# Designing a minibinder for the RelE toxin

A surface that mixes greasy side chains with charged ones poses a chemical problem: a binder has to cover the first kind without stranding the second away from water. The site studied here, on RelE, the toxin of the bacterial RelEB toxin-antitoxin system, was such a surface, with an exposed strand edge beside a patch built from strands and a helix. All structures and outcomes below were computed, and none was checked by experiment.

The target sequence: MNWLFIESTIFMRMRRSYLNDGEFNELQNLLLMYPLTGDVIQGTGGLRKLRFKRGTSGKRGGLRVIYCHRHCAETIYLLAIYRKGEMSDLSPVQKQQIKRFMEAWLDEQT

The starting binder, 64 residues long: EIKGKAYYANGDYLEITDIVKEDGEYYLLANYIKYKDDKDNAKPVKIKLTEKNAKYIKIVLDIE

This is the structural model for those sequences.
Amino acid sequence: MNWLFIESTIFMRMRRSYLNDGEFNELQNLLLMYPLTGDVIQGTGGLRKLRFKRGTSGKRGGLRVIYCHRHCAETIYLLAIYRKGEMSDLSPVQKQQIKRFMEAWLDEQT
Amino acid sequence: EIKGKAYYANGDYLEITDIVKEDGEYYLLANYIKYKDDKDNAKPVKIKLTEKNAKYIKIVLDIE
């Protein structure tokens, strides 16, 4: 039984700038081992922000991964990845996609 | 047309082509590619989804 990692279009495009395949596999393994390690984003009903360091590239600072874990569906949604401060550079379309996911997720919690 | 990708931790992955509703049930239509396998060996798969997961996947892949 395998957990499935579903990339948003935002995550898929931005990941190519930050992670090679080995580093992506490290992220996947971290979330499989510790799916609740990211901080809950208040007011979202369970979306989480993880601070993730790439291999030996500590001088460039860490990355932020926005994700959602659904245990009952064995699925992890990878919503966004960025350096701290770069979230503000997302396009209006990209911000709207994240907002729509957050609204759907919050409706499920109520 | 490939709408997005999903990965298993073992490196196998799906090239997602559509989400459909058939007889009241939701399905993910995809090509399954094994880790380190040739893409020409991809196999079509149809994976049952819950209504909630179909909704989430449509949003994250920007599917109408």

In the starting model, the binder's first strand paired with the target's backbone at Phe5, while a binder helix lay against the target's Tyr77, Phe101 and Trp105. Each candidate was made from, and compared with, the best design so far, called the working design. Replacements always refer to the binder.

1. V60Y, in the binder's helix, was predicted to weaken binding greatly. Val60 had sat against the target's Ser8, Tyr77 and Phe101, with its backbone hydrogen-bonded to Thr9 and Gln97. The tyrosine version could not be placed reliably, so its contacts are unknown, but the ring may have been too bulky.

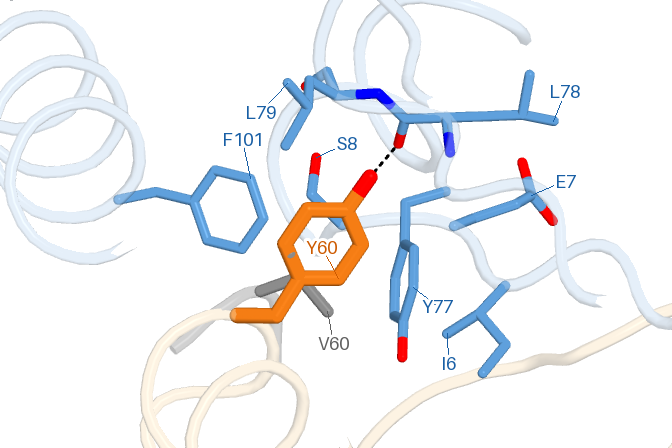
V60Y near the target's Ser8, Tyr77 and Phe101, with the old side chain gray, the new one orange and target residues blue. The close-ups each come from a single predicted structure, whose polar contacts are dashed; the text counts only contacts that most of the models share.

2. A9P, in the loop after the first strand, was predicted to be harmless, with no real gain. Alanine had touched the target's Leu32, whereas proline met Asn2 and Leu4, and the neighboring strand's contacts shifted. The starting binder remained the working design.

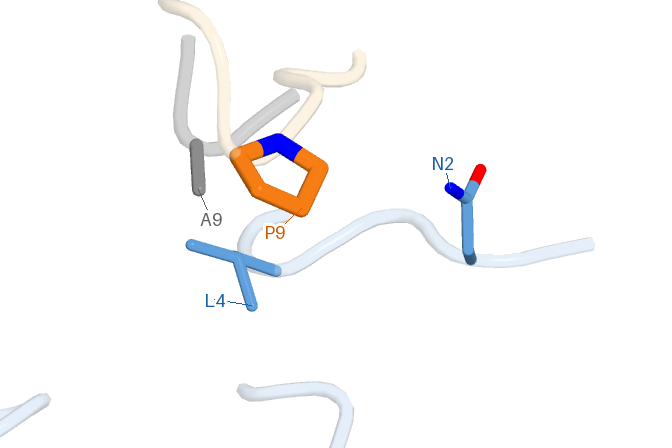
A9P with the target's Asn2 and Leu4, the old binder laid onto the new pose.

3. V60N brought a large predicted loss. Again no trustworthy model of the complex emerged. Asparagine is close to valine in size, so the likelier trouble was a polar amide where the target's aromatic rings had met hydrocarbon.

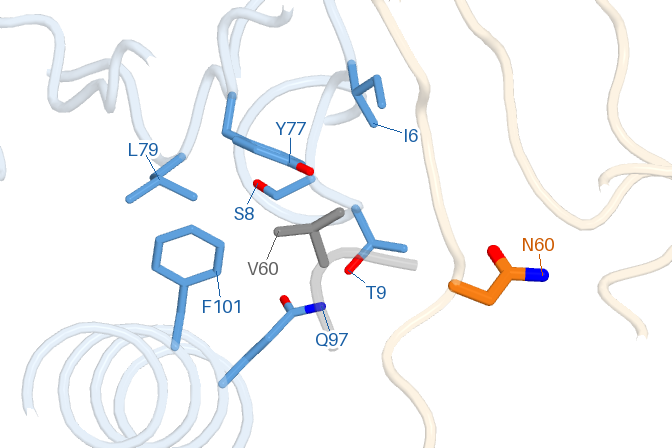
V60N laid onto the earlier design's pose, near the target's Ser8, Tyr77 and Phe101.

4. A9P with Y56F was predicted to strengthen binding, and the pair entered the working design. Pro9 touched the target's Trp3 and Leu32. In the helix, Tyr56 had hydrogen-bonded to the target's Glu108; phenylalanine kept Tyr77, Ala104 and Trp105 as neighbors but traded Arg70, Phe101 and Glu108 for Cys68 and Leu79. Since A9P alone had changed little, the gain probably came from the ring finding more nonpolar surroundings, though the replacements may have cooperated.

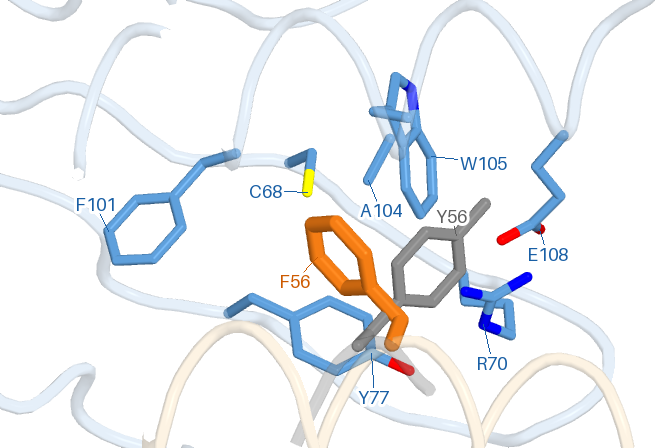
Y56F among the target's Cys68, Arg70, Tyr77, Trp105 and Glu108.

5. Y8F with I59M was predicted to be very harmful. On the strand, Phe8 kept the target's Leu4 but lost Asn2. In the helix, Met59 reached Arg100, Phe101 and Ala104 just as isoleucine had, while the binder's Asn53 lost touch with Arg70 and Tyr77. These modest changes did not explain so large a drop or single out either replacement.

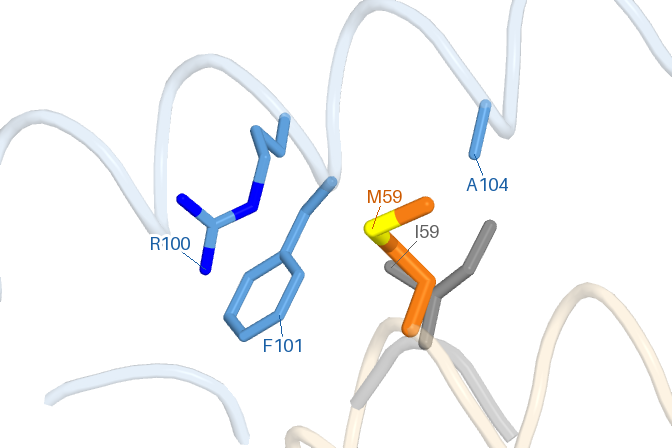
I59M beside the target's Arg100, Phe101 and Ala104.

6. A large predicted loss followed A6M, on the first strand. Methionine touched the target's Leu4 and Ile6, as alanine had, but the binder's Leu14 came away from Leu4, and Asn53 from Arg70 and Tyr77. The longer side chain may have wedged the surfaces apart.

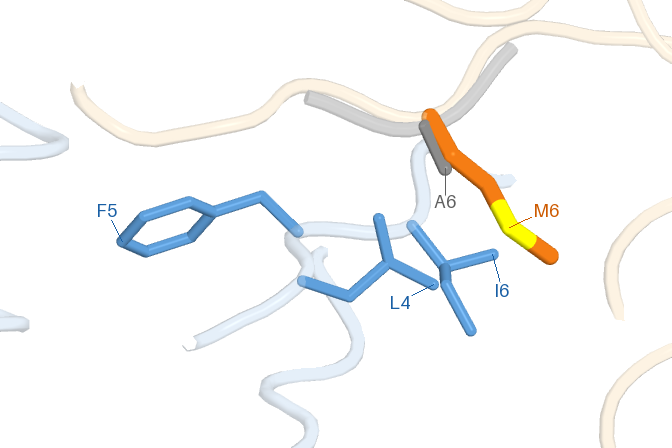
A6M against the target's Leu4, Phe5 and Ile6.

7. I59S was predicted to weaken binding. Isoleucine had covered the target's Arg100, Phe101 and Ala104, whereas serine only grazed Phe101. A small polar side chain presumably left this face of the target's helix bare.

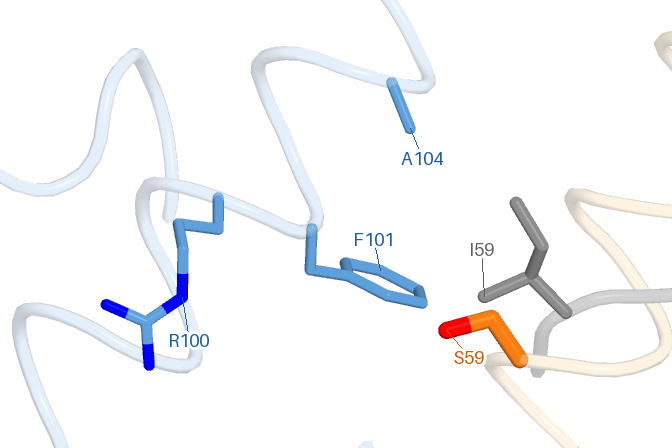
I59S facing the target's Arg100, Phe101 and Ala104.

8. N53E, in the helix, gave a predicted gain and was carried forward. Asparagine had touched the target's Arg70 and hydrogen-bonded to Tyr77, and glutamate kept only the Arg70 contact. A negative charge near arginine may have helped, but the model showed no salt bridge, so the contacts left the gain unexplained.

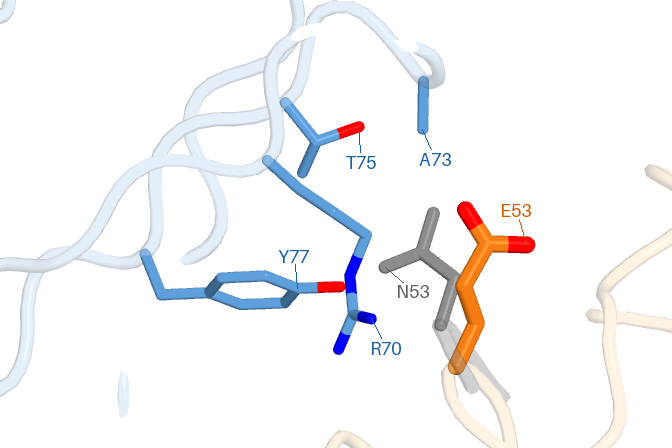
N53E near the target's Arg70, Ala73 and Tyr77.

9. L61V left predicted binding essentially unchanged and was not kept. Leucine had merely brushed the target's Glu7, Ser8 and Thr9, and valine brushed Ile6, Glu7 and Thr9. This helix position apparently contributed little with either side chain.

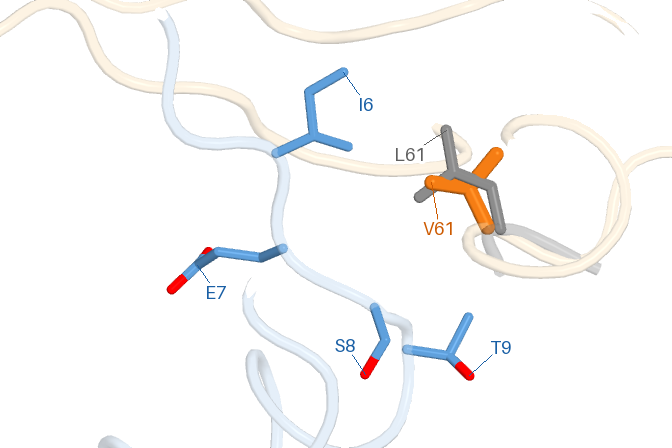
L61V near the target's Ile6, Glu7, Ser8 and Thr9.

10. Together, A6V and Y8V were predicted to weaken binding sharply. Both positions lost the target's Leu4 and met Trp3 instead, and the binder's Tyr7 gained a backbone hydrogen bond to Leu4. The strand seemed to have slipped along its partner. Valine generally suits strands, but here extra bulk at 6, the missing ring at 8, or both may have spoiled the fit.

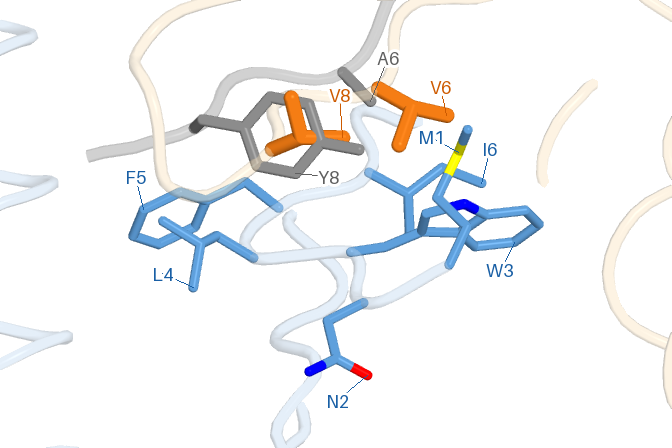
A6V and Y8V along the target's Met1 to Ile6.

11. Y7F was predicted to be harmless but no improvement, so tyrosine stayed. Phenylalanine preserved the backbone pairing with the target's Phe5 and the contacts with Glu7 and Phe24, giving up the hydrogen bond to Arg15. That bond was apparently dispensable, perhaps because water could take its place.

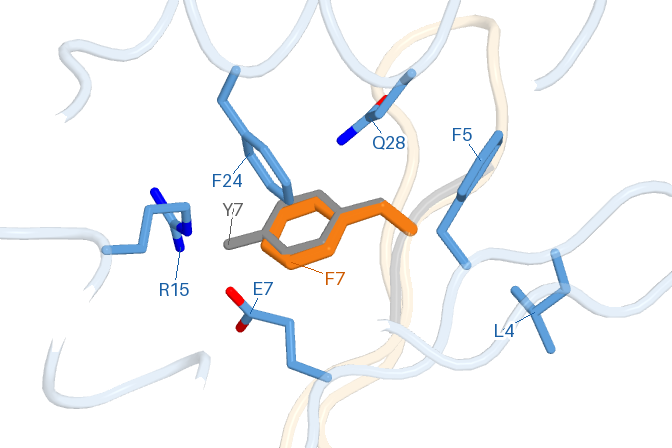
Y7F with the target's Phe5, Glu7, Arg15 and Phe24.

12. Y8F with I57L produced a predicted loss. Phe8 moved from the target's Leu4 to Met1, Asn2 and Trp3. In the helix, Ile57 had rested against the target's Ile6 and Tyr77, which leucine scarcely reached, and the binder's Ala6 lost Leu4 and Ile6. Either replacement could have loosened this nonpolar cluster.

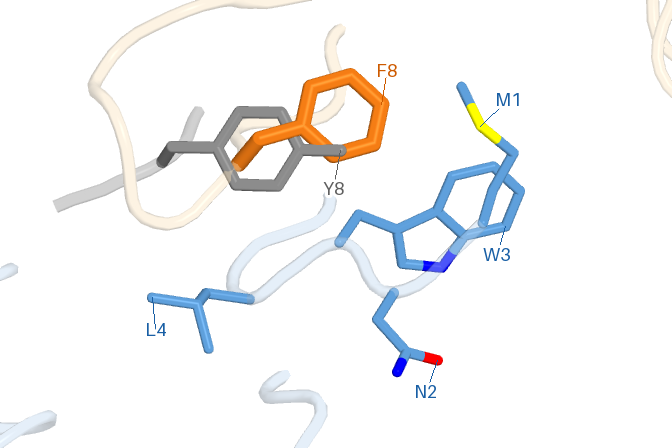
Y8F beside the target's Met1, Asn2, Trp3 and Leu4.

13. The helix pair K52N and F56Q was predicted to be harmful. Asn52 touched the target's Glu108, as lysine had. Gln56 made hydrogen bonds to Arg70 and the backbone of Ala104 but lost Cys68 and Tyr77. The new bonds may not have repaid the loss of an aromatic ring, although removing a positive charge near Glu108 could also have mattered.

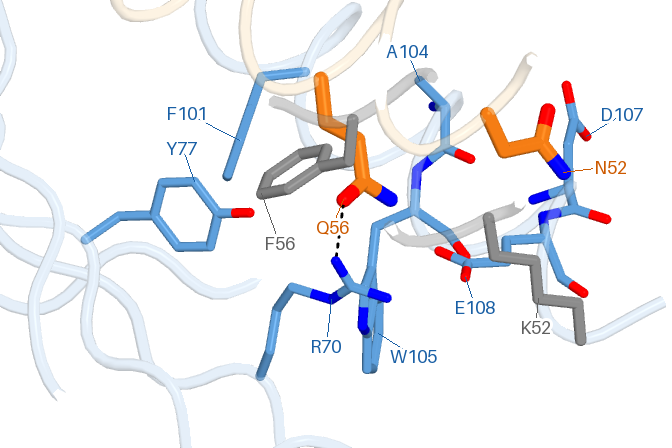
F56Q and K52N with the target's Arg70, Ala104, Trp105 and Glu108.

14. V60L was predicted to be helpful and joined the working design. By this stage, valine touched the target's Ser8 and Leu79. Leucine kept both, along with the backbone bond to Thr9, and also reached Tyr77 and Phe101. It probably filled the pocket better, without tyrosine's rigid bulk or asparagine's polarity.

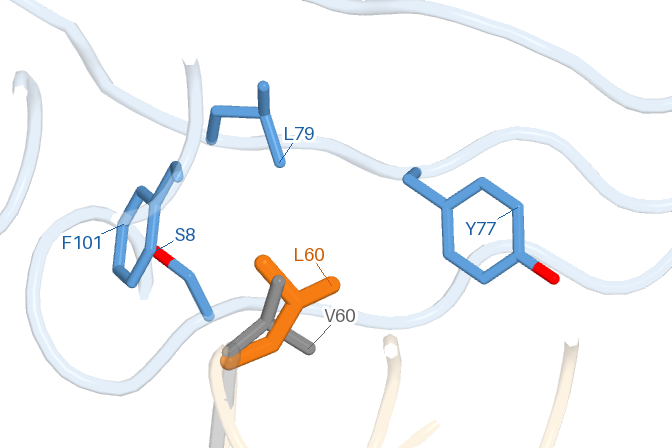
V60L among the target's Ser8, Tyr77, Leu79 and Phe101.

15. Combining Y7A with F56Y led to a large predicted loss. Ala7 still paired with the backbone of the target's Phe5 but no longer reached Glu7, Arg15 or Phe24. Tyr56 regained its hydrogen bond to Glu108 and left Cys68. Stripping the ring from position 7 plausibly cost a good deal, but the return to tyrosine at 56 may have shared the blame.

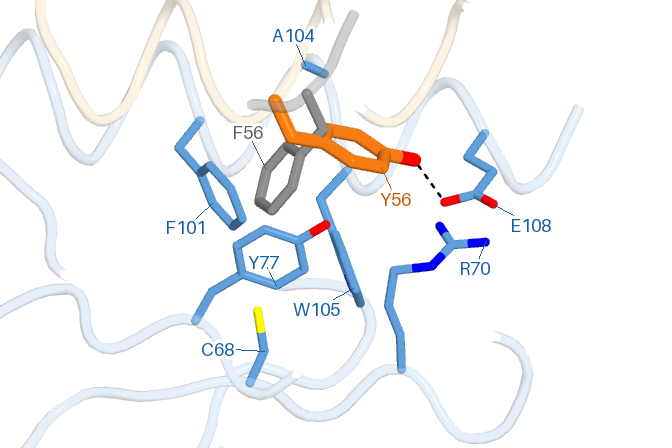
F56Y among the target's Cys68, Tyr77, Phe101, Trp105 and Glu108.

16. K52T with E53D was predicted to weaken binding substantially. Where lysine and glutamate had simply touched the target, Thr52 hydrogen-bonded to Glu108, and Asp53 formed a salt bridge with Arg70 and a hydrogen bond to Tyr77. Meanwhile the binder's Phe56 lost Cys68 and Ile59 lost Ala104. The shorter side chains may have drawn the helix out of its better position.

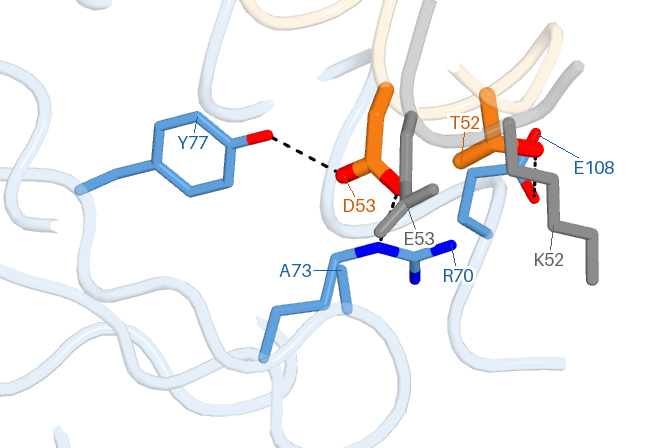
E53D and K52T with the target's Arg70, Tyr77 and Glu108.

17. A6M, now made in the updated working design, was predicted to be severely harmful. Methionine kept the target's Ile6 but lost Leu4, and the binder's Leu14, Glu53 and Phe56 parted from Leu4, Arg70 and Cys68, respectively. As in candidate 6, there seemed to be too little room for a long side chain.

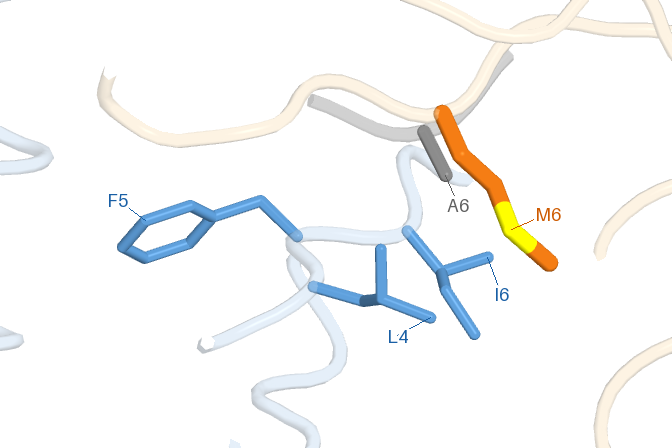
A6M next to the target's Leu4, Phe5 and Ile6.

The best design was candidate 14, carrying A9P, N53E, Y56F and V60L. Its interface was modelled with confidence, and it was predicted to bind far more strongly than the starting binder.

The final sequence: EIKGKAYYPNGDYLEITDIVKEDGEYYLLANYIKYKDDKDNAKPVKIKLTEKEAKFIKILLDIE

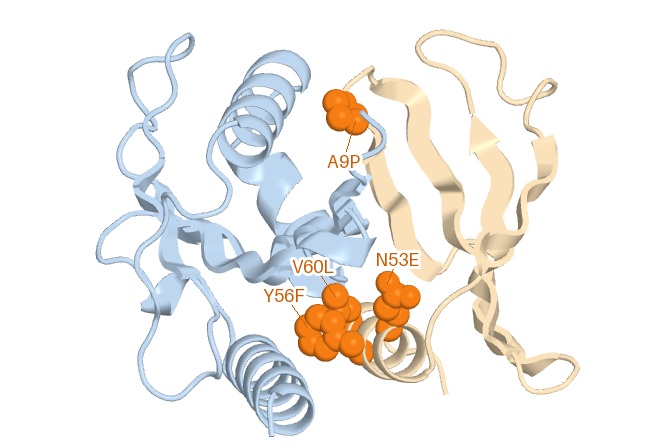
The whole final complex, with the target pale blue, the binder pale orange and the side chains that differ from the start as orange spheres.

For this target, the predictions favored a paired strand and a closely fitted nonpolar helix face. On the binder's strand, that meant a small alanine at 6 against the target's Leu4 and Ile6, and an aromatic ring at 7 beside Phe24, with the hydroxyl optional. Tyrosine at 8 was the safest choice, although it was never replaced alone.

On the binder's helix, the predictions favored leucine at 60, against the target's Tyr77, Leu79 and Phe101, and probably phenylalanine at 56, among Cys68, Tyr77 and Trp105. Isoleucines at 57 and 59 completed that face, with glutamate at 53 near the target's Arg70 and lysine retained at 52 near Glu108. The changes to avoid were added bulk at 6, tyrosine or asparagine at 60, and serine at 59. Extra hydrogen bonds and salt bridges brought no predicted benefit in candidates that also gave up nonpolar contacts.